Interviewer: Which surface of the target, a DUF4325 domain-containing protein from Bradyrhizobium, does this antibody Fv cover?

The target sequence is MTTVIDIGRDFSRTPGGRLISDGPFSGQLFRDRTLAPALKDAVARGEKVTVVLDGPRGYLSSFLEEAFGGLVRFRVFDQKQLSGALEIVARDPFYEPYKRLALRYISEAKPSAIAAG

The starting binder is VH: EVQLQESGPSLVKPSQTLSLTCSVTGDSIARGIWSWIRKFPGNKLEYMGYILDERFTGYHPSLKSRISITRDTSKNQYYLQLNSVTTEDTATYYCARRPLDYWGQGTSVTVSS VL: DIVLTQSPATLSVTPGDSVSLSCRASQSVRYFLHWYQQKSHESPRLLIKYAKNLDSGIPSRFSGSGSGTDFTLSINSVETEDFGMYFCQQADSYLYTFGGGTKLEIK

Structure prediction before any mutation:
């Protein structure tokens, strides 16, 4: 019913930087391989994806911006679709700053002019 | 192994700005959340604030008007700036990584004329 | 503000005694409560995470218990190296707070 993506368990305990070219477990890789496919499926069914931030020691801001802001920047989803389909969870208060940062990246993101590329 | 080391002046005059540096080895400050804590005479600890990145900091409400925490990831350093100090800011200052598992040695700062 | 009240303020013991240190929170912090030791002229050292989990390298004579508002740090058979200050710290909010500390001193 709701798809749960636990980043630490299902992706990496040491998430990397922004792009695949920067190294392993990048925000680009997470978005393209895991997050976007799950969200497309959930949107088609009127369901939700829950992303759990707990587990990793921490995140690079560039990881979070690429993974979450990138959904809007590359026109994969708009903010309205994401508010309906995506839930970001921080169970341990340690991760609350990362949740707030990811949500801010979504809200501030602007679609790229090169969306057809 | 992660190591943190505070550096800066040991004596600052009232109304001046206290500036401290935390140098980190064994870990990158680009990842994680990095803190400043101080211990007053009488052993009271105060969590002063943290930095996640350049656009995301958090500060103790009593310090919010005079504190700034910044970083330079190319030097793997982060900084405390506390403006308009008084003798009540006399304390030992620590840098530490959240969830406060690694601490620096501490640096004693006296605010006095 | 989440206020942490530690008691007693000072505990005078001889090596070999077993002791318990109390930390009471003004509101529930669930299990997000950590314990630190600070010896003279040293920085704080993390002892216990999440109320009961020993940090790596901490001797097994230390243990923690409790949840919600009431927490206990126990030292079974105090050693001479254990004398110093002990602080609890809550991490249930991102504005961390510390208890006032308990001084463990030699009788």
């Amino acid at each position: 019913m709701t798809t749960v993506i636990d980043i630490g368990r299902d992706f990496s305990r040491t998430p990397g930087g922004r792009l695949i070219s920067d190294g392993p477990f990048s925000g680009q890789l997470f978005r393209d391989r895991t997050l976007a496919p799950a969200l497309k499926d959930a949107v088609a069914r009127g369901e939700k994806v829950t992303v759990v931030l707990d587990g990793p020691r921490g995140y690079l801001s560039s990881f979070l911006e690429e993974a979450f802001g990138g959904l809007v920047r590359f026109r994969v989803f708009d903010q309205k679709q994401l508010s309906g389909a995506l839930e970001i969870v921080a169970r341990d208060p340690f991760y609350e700053p990362y949740k707030r940062l990811a949500l801010r990246y979504i809200s501030e993101a602007k679609p790229s002019a090169i969306a057809a590329g | 192994e992660v190591q943190l080391q505070e550096s800066g002046p040991s004596l600052v005059k009232p109304s001046q700005t206290l500036s401290l540096t935390c140098s980190v080895t064994g870990d990158s400050i680009a990842r994680g959340i990095w803190s400043w804590i101080r211990k007053f005479p009488g052993n009271k600890l105060e969590y002063m604030g943290y930095i996640l990145d350049e656009r995301f900091t958090g500060y103790h409400p009593s310090l919010k008007s005079r504190i700034s925490i910044t970083r330079d990831t190319s030097k793997n350093q982060y900084y405390l700036q506390l403006n308009s100090v008084t003798t009540e800011d006399t304390a030992t200052y620590y840098c530490a990584r959240r969830p406060l598992d690694y601490w620096g040695q501490g640096t004693s700062v006296t605010v006095s004329s | 503000d989440i206020v942490l009240t530690q008691s007693p303020a000072t505990l005078s013991v001889t090596p070999g005694d077993s002791v318990s240190l109390s930390c009471r929170a003004s509101q529930s912090v669930r299990y997000f409560l950590h314990w630190y030791q600070q010896k003279s002229h040293e920085s704080p050292r993390l002892l216990i995470k999440y109320a009961k989990n020993l940090d790596s390298g901490i001797p097994s004579r230390f243990s923690g218990s409790g949840s919600g508002t009431d927490f206990t740090l126990s030292i079974n058979s105090v050693e001479t190296e254990d004398f110093g200050m002990y602080f609890c710290q809550q991490a249930d909010s991102y504005l961390y707070t510390f208890g006032g500390g308990t001084k463990l001193e030699i009788k």

Designer: It covers a helical stretch from P93 to E108, the adjoining D92, and loops around P15 and R57. Numbering is sequential along each chain, and binder residues are marked heavy or light. Every structure and outcome here comes from computation, with nothing measured at the bench.

Interviewer: The first trial is light D92Q, in CDR-L3, where the aspartate only grazes target P93. What happens?

Designer: The modelled interface improves, and this becomes the baseline, the best design so far. Glutamine makes the same faint contact. Removing a negative charge near the target's acidic D92 and E96 may help, though the contacts don't show it.

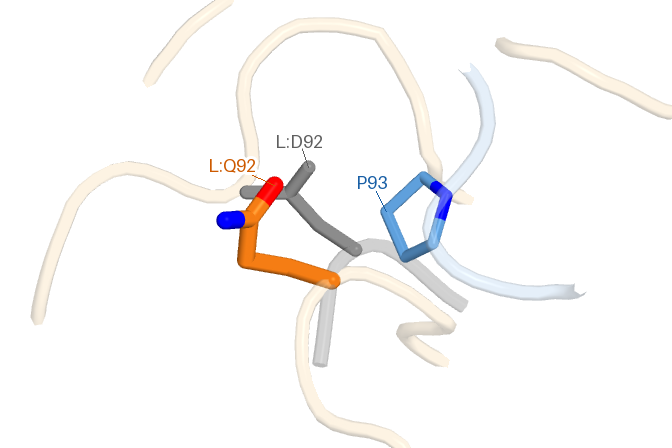
Light D92Q beside target P93, with the old side chain gray, the new one orange and target residues blue. Here and below, any dashes link polar atoms that lie close in one sampled model; the text counts only contacts that most of the models share.

Interviewer: What about heavy P99R? This CDR-H3 proline rests against target F94.

Designer: The modelled interface is about level, so the baseline stays. Arginine keeps the F94 contact, forms a salt bridge with target D92 and hydrogen-bonds to target Y95. Losses elsewhere may offset that, including hydrogen bonds from heavy R31 and G32.

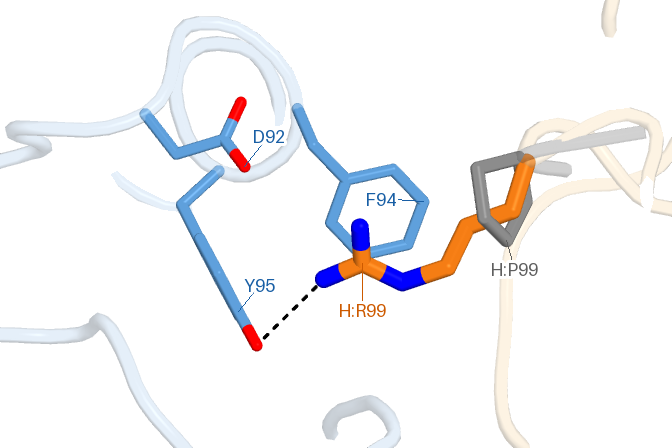
Heavy P99R with target D92, F94 and Y95.

Interviewer: Next is heavy R31P/F56L with light Y96W. Heavy R31 hydrogen-bonds to the backbone of target P15 and G58, heavy F56 lies against target P97, R100, L101 and R104, and light Y96 brushes target F94.

Designer: The modelled interface deteriorates sharply. Proline still touches target L60 but cannot supply arginine's hydrogen bonds, leucine falls short of R104, and tryptophan finds no stable partner. The heavy-chain losses are plausible causes, but no mutation is isolated.

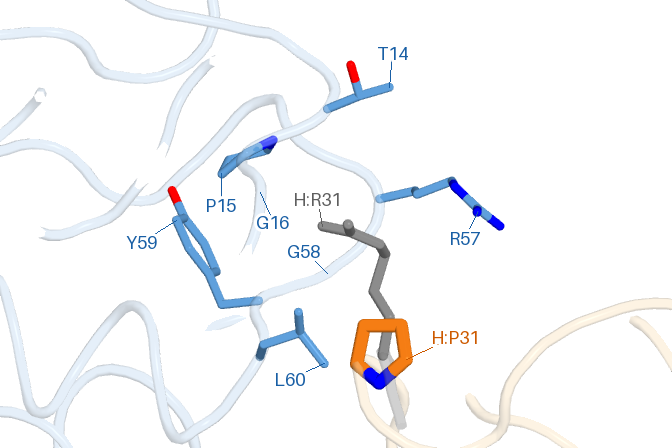
Heavy R31P with target T14 to G16 and R57 to L60.

Interviewer: And heavy R98H, where the CDR-H3 arginine leans on target F94?

Designer: That makes the modelled interface deteriorate. Histidine still meets F94, while heavy R31 loses its bond to target G58. That bond also vanishes with heavy P99R at no net cost, so the contacts explain little.

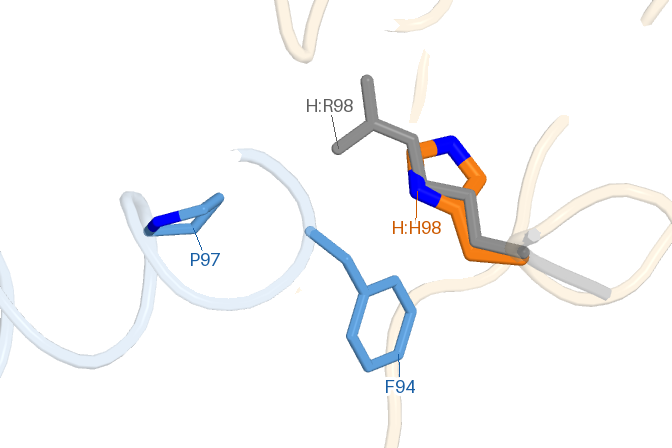
Heavy R98H with target F94 and P97.

Interviewer: Take heavy L52G/F56L/R98L. In CDR-H2, L52 sits against target P97, Y98 and L101, with F56 alongside, while heavy R98 meets target F94.

Designer: Again the modelled interface deteriorates. Leucine at heavy 98 retains F94, but glycine holds nothing steadily and leucine at heavy 56 keeps only P97. The smaller CDR-H2 residues probably leave the helix's hydrophobic face poorly covered.

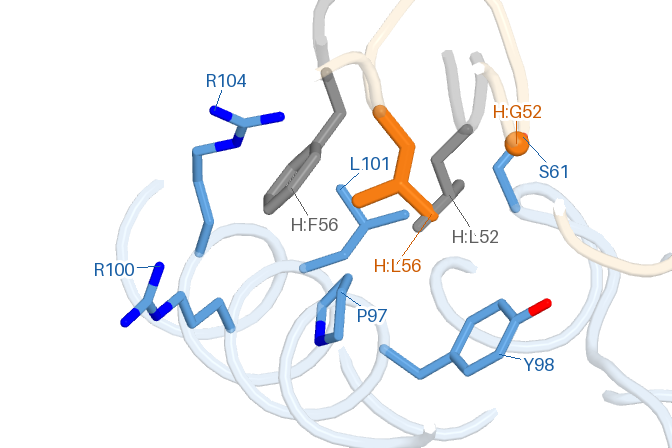
Heavy L52G/F56L with target S61, P97, Y98, R100, L101 and R104.

Interviewer: How does heavy D27Q/L52W/F56I fare? Heavy D27, in CDR-H1, forms a salt bridge with target R57, and the other two cover the helix around P97 and L101.

Designer: The modelled interface deteriorates severely, and the binder has no reliable placement from which to read contacts. Tryptophan may crowd the helix and isoleucine may cover it poorly, but the causes can't be separated.

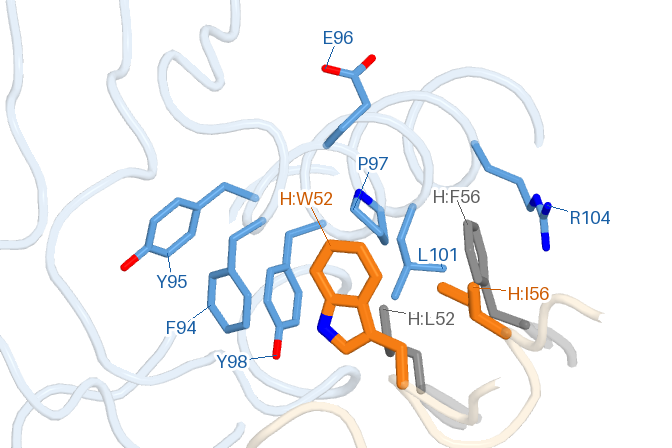
Heavy L52W/F56I overlaid on the baseline's pose, with target F94 to Y98, L101 and R104.

Interviewer: Now heavy A30R/D53T with light F32Y. Heavy A30 skims target Y59 and L60, heavy D53 hydrogen-bonds to target S61, and light F32, in CDR-L1, lies on target D92 and P93.

Designer: Here the modelled interface improves, and all three carry forward. Arginine and tyrosine keep their predecessors' contacts, while threonine gives up the hydrogen bond and lightly touches S61 and L101. An uncharged residue may suit the edge of that hydrophobic patch, but the gain belongs to the set.

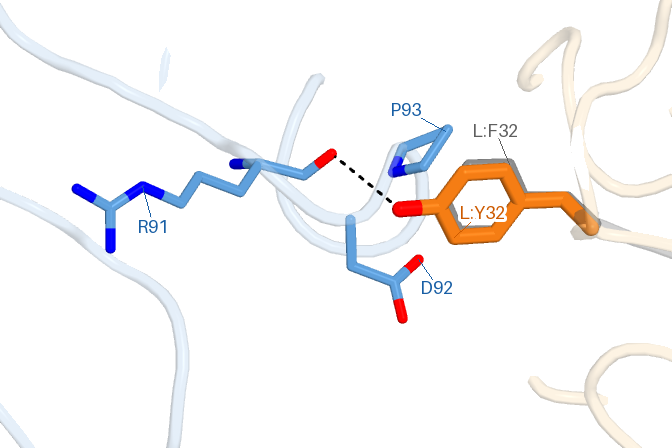
Light F32Y with target R91, D92 and P93.

Interviewer: What does heavy P99R do on this baseline, where proline still contacts target F94?

Designer: It leaves the modelled interface essentially unchanged and isn't kept. Arginine contacts F94 and hydrogen-bonds to target Y95, this time without the salt bridge. Heavy G32 again loses its backbone bond to target Y98, perhaps cancelling the gain.

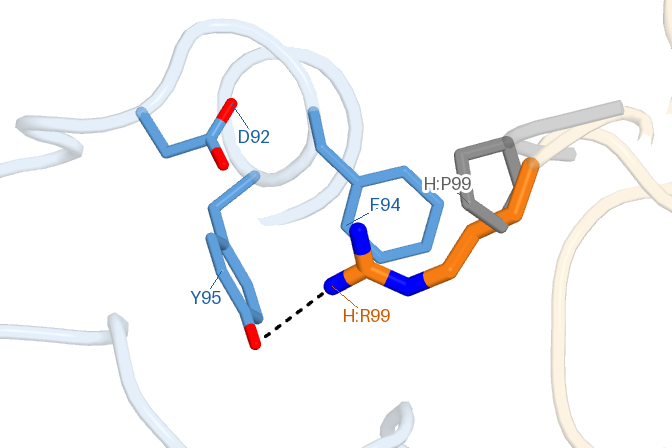
Heavy P99R with target D92, F94 and Y95.

Interviewer: And light Y32W, replacing the ring on target D92 and P93?

Designer: The modelled interface deteriorates greatly, although tryptophan keeps both contacts and reaches target R91. The contacts don't explain this; the larger ring may strain the fit.

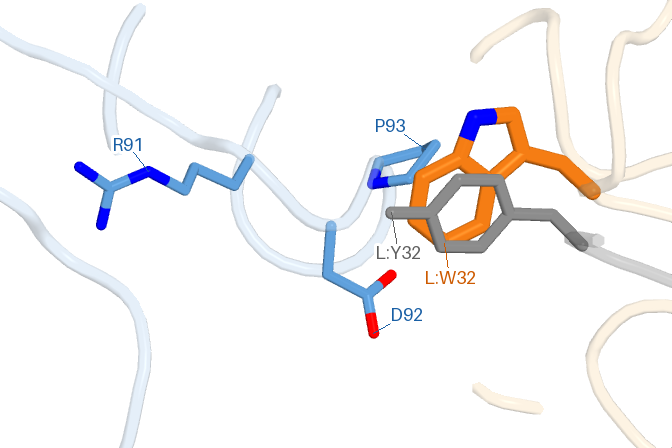
Light Y32W with target R91, D92 and P93.

Interviewer: Heavy L52K changes the leucine against target P97, Y98 and L101. What follows?

Designer: A steep deterioration of the modelled interface, with no dependable binding pose. This mutation stands alone, so the position clearly matters. Burying a charge among hydrophobic side chains is the likely penalty.

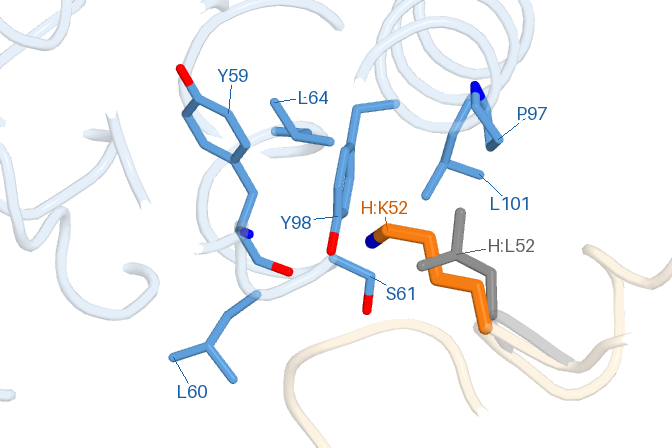
Heavy L52K overlaid on the baseline's pose, with target Y59 to S61, L64, P97, Y98 and L101.

Interviewer: Consider heavy R30K with light Y50N/Y96S. Heavy R30 grazes target Y59 and L60, light Y50 in CDR-L2 hydrogen-bonds to target D92, and light Y96 has no consistent partner.

Designer: With these, the modelled interface deteriorates. Lysine grazes the same residues and serine stays out of contact, but the shorter asparagine hardly reaches D92. That lost hydrogen bond is a reasonable suspect, though it isn't tested alone.

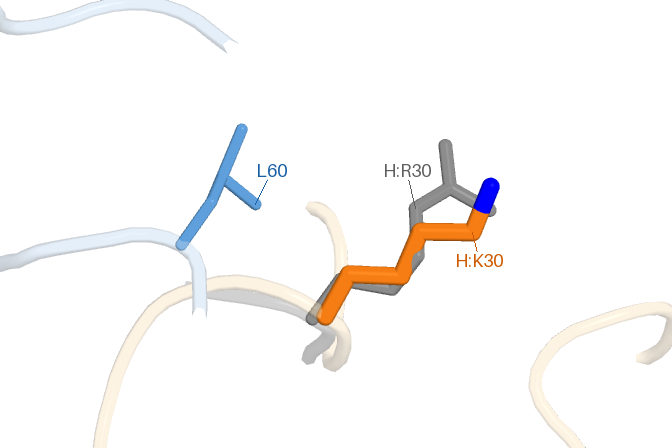
Heavy R30K beside target L60.

Interviewer: What of heavy F56Q with light Y32R/A91M? Heavy F56 spans target P97 to R104, light Y32 covers target D92 and P93, and light A91 just reaches P93.

Designer: The modelled interface deteriorates badly, leaving the binder's position uncertain. Two aromatic rings give way to flexible polar side chains, which probably pack less well, and methionine's bulk could contribute.

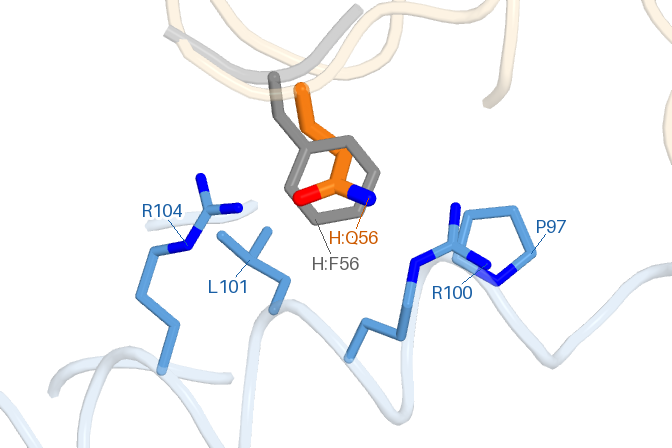
Heavy F56Q with target P97, R100, L101 and R104.

Interviewer: Then comes heavy R98H/P99R with light Y94V. Heavy R98 now only brushes target F94 and P97, and heavy P99 rests on F94. Light Y94, in CDR-L3, contacts target E96 and hydrogen-bonds to R100.

Designer: The modelled interface improves, giving a new baseline. Histidine and arginine both settle against F94, arginine also pairs with target D92 and Y95, and valine meets P97, as does heavy Y50. Neither heavy mutation helps alone on earlier baselines. Perhaps valine supplies the gain, or swapping both avoids adjacent arginines in CDR-H3.

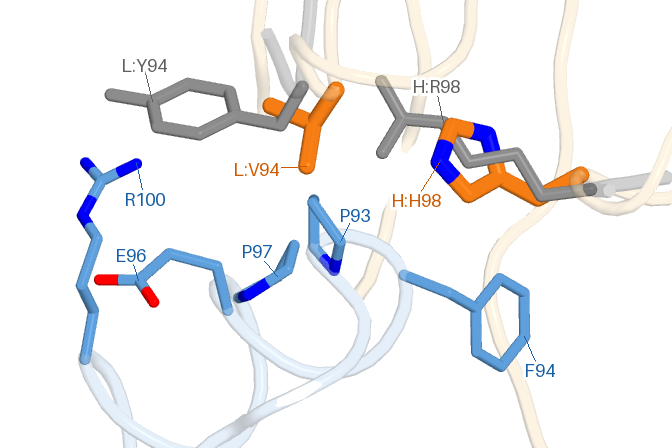
Light Y94V and heavy R98H with target P93, F94, E96, P97 and R100.

Interviewer: How about heavy D27P, at the salt bridge with target R57?

Designer: The modelled interface holds about steady, and aspartate stays. Proline makes no lasting contact, but heavy R31 regains its bond to target G58 and no longer sits near the like-charged R57. That may compensate, or the bridge may matter little.

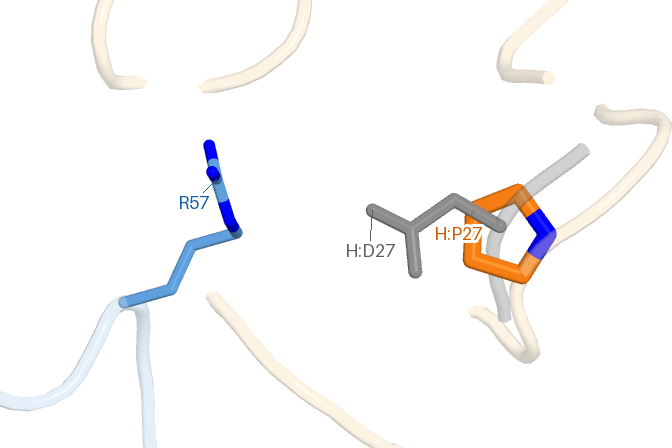
Heavy D27P beside target R57.

Interviewer: And heavy T53I, where threonine lightly touches target S61 and L101?

Designer: There is no real change in the modelled interface, so threonine remains. Isoleucine sits more firmly on L101, but extra packing here apparently adds little.

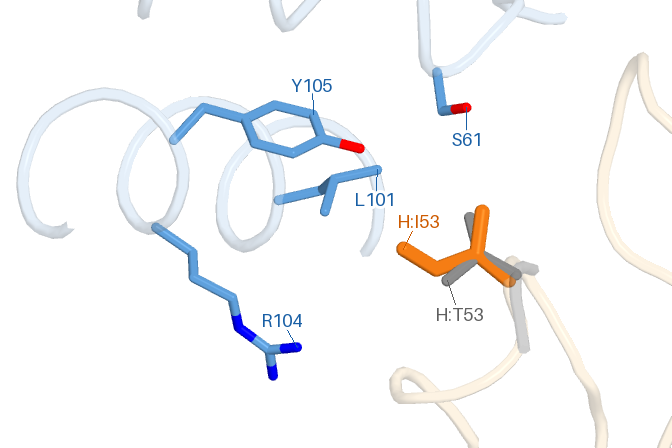
Heavy T53I with target S61, L101, R104 and Y105.

Interviewer: Light Y32F restores the original ring over target D92 and P93. What does that do?

Designer: The modelled interface stays much the same, and tyrosine is retained. Phenylalanine makes the same contacts, so the hydroxyl seems dispensable. This suggests the earlier three-part gain owes more to heavy A30R/D53T.

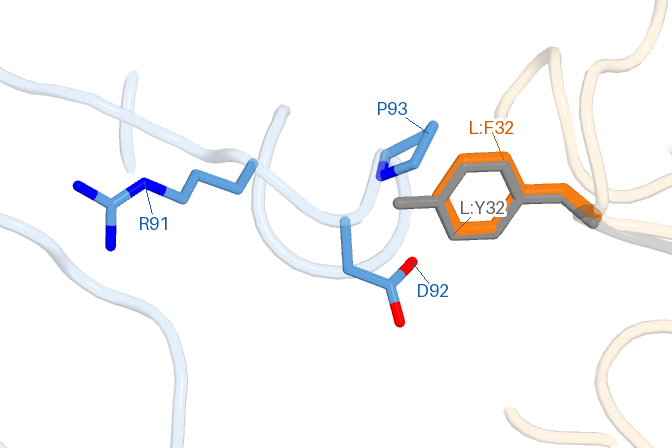
Light Y32F with target R91, D92 and P93.

Interviewer: Which design is best overall?

Designer: The one carrying heavy A30R/D53T/R98H/P99R and light F32Y/D92Q/Y94V. Its modelled interface improves greatly on the start and is predicted with confidence.

Its sequence is VH: EVQLQESGPSLVKPSQTLSLTCSVTGDSIRRGIWSWIRKFPGNKLEYMGYILTERFTGYHPSLKSRISITRDTSKNQYYLQLNSVTTEDTATYYCARHRLDYWGQGTSVTVSS VL: DIVLTQSPATLSVTPGDSVSLSCRASQSVRYYLHWYQQKSHESPRLLIKYAKNLDSGIPSRFSGSGSGTDFTLSINSVETEDFGMYFCQQAQSVLYTFGGGTKLEIK

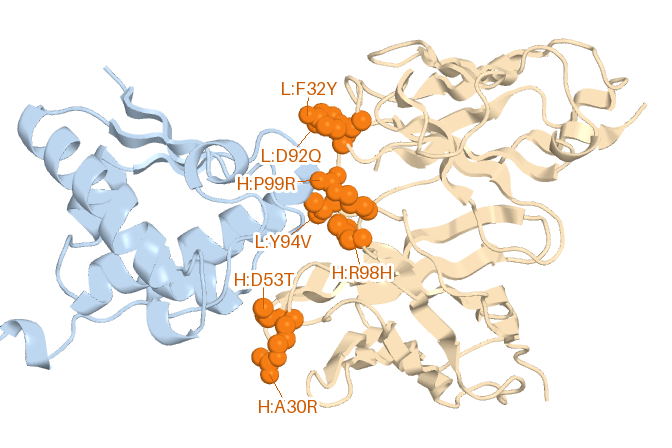
The whole final complex, with the target pale blue, the binder pale orange and side chains that differ from the start as orange spheres.

Interviewer: So what does this target want from a binder?

Designer: The predictions favor hydrophobic cover on target P97, Y98 and L101, centered on leucine at heavy 52 and phenylalanine at heavy 56, with heavy I33 and Y50 alongside. They also favor phenylalanine or tyrosine at light 32, over target P93, and glutamine over aspartate at light 92. Heavy H98 and R99 around target F94 come out ahead in combination with light V94.

The best model keeps polar contacts from heavy R31 to the target P15 backbone, heavy R55 to target E108, and light Y50 to target D92, though none is tested alone. Heavy 27 and 53 tolerate the single changes tried. The clearest things to avoid are lysine at heavy 52 and tryptophan at light 32, and every combination that replaces heavy F56 is also predicted to do worse.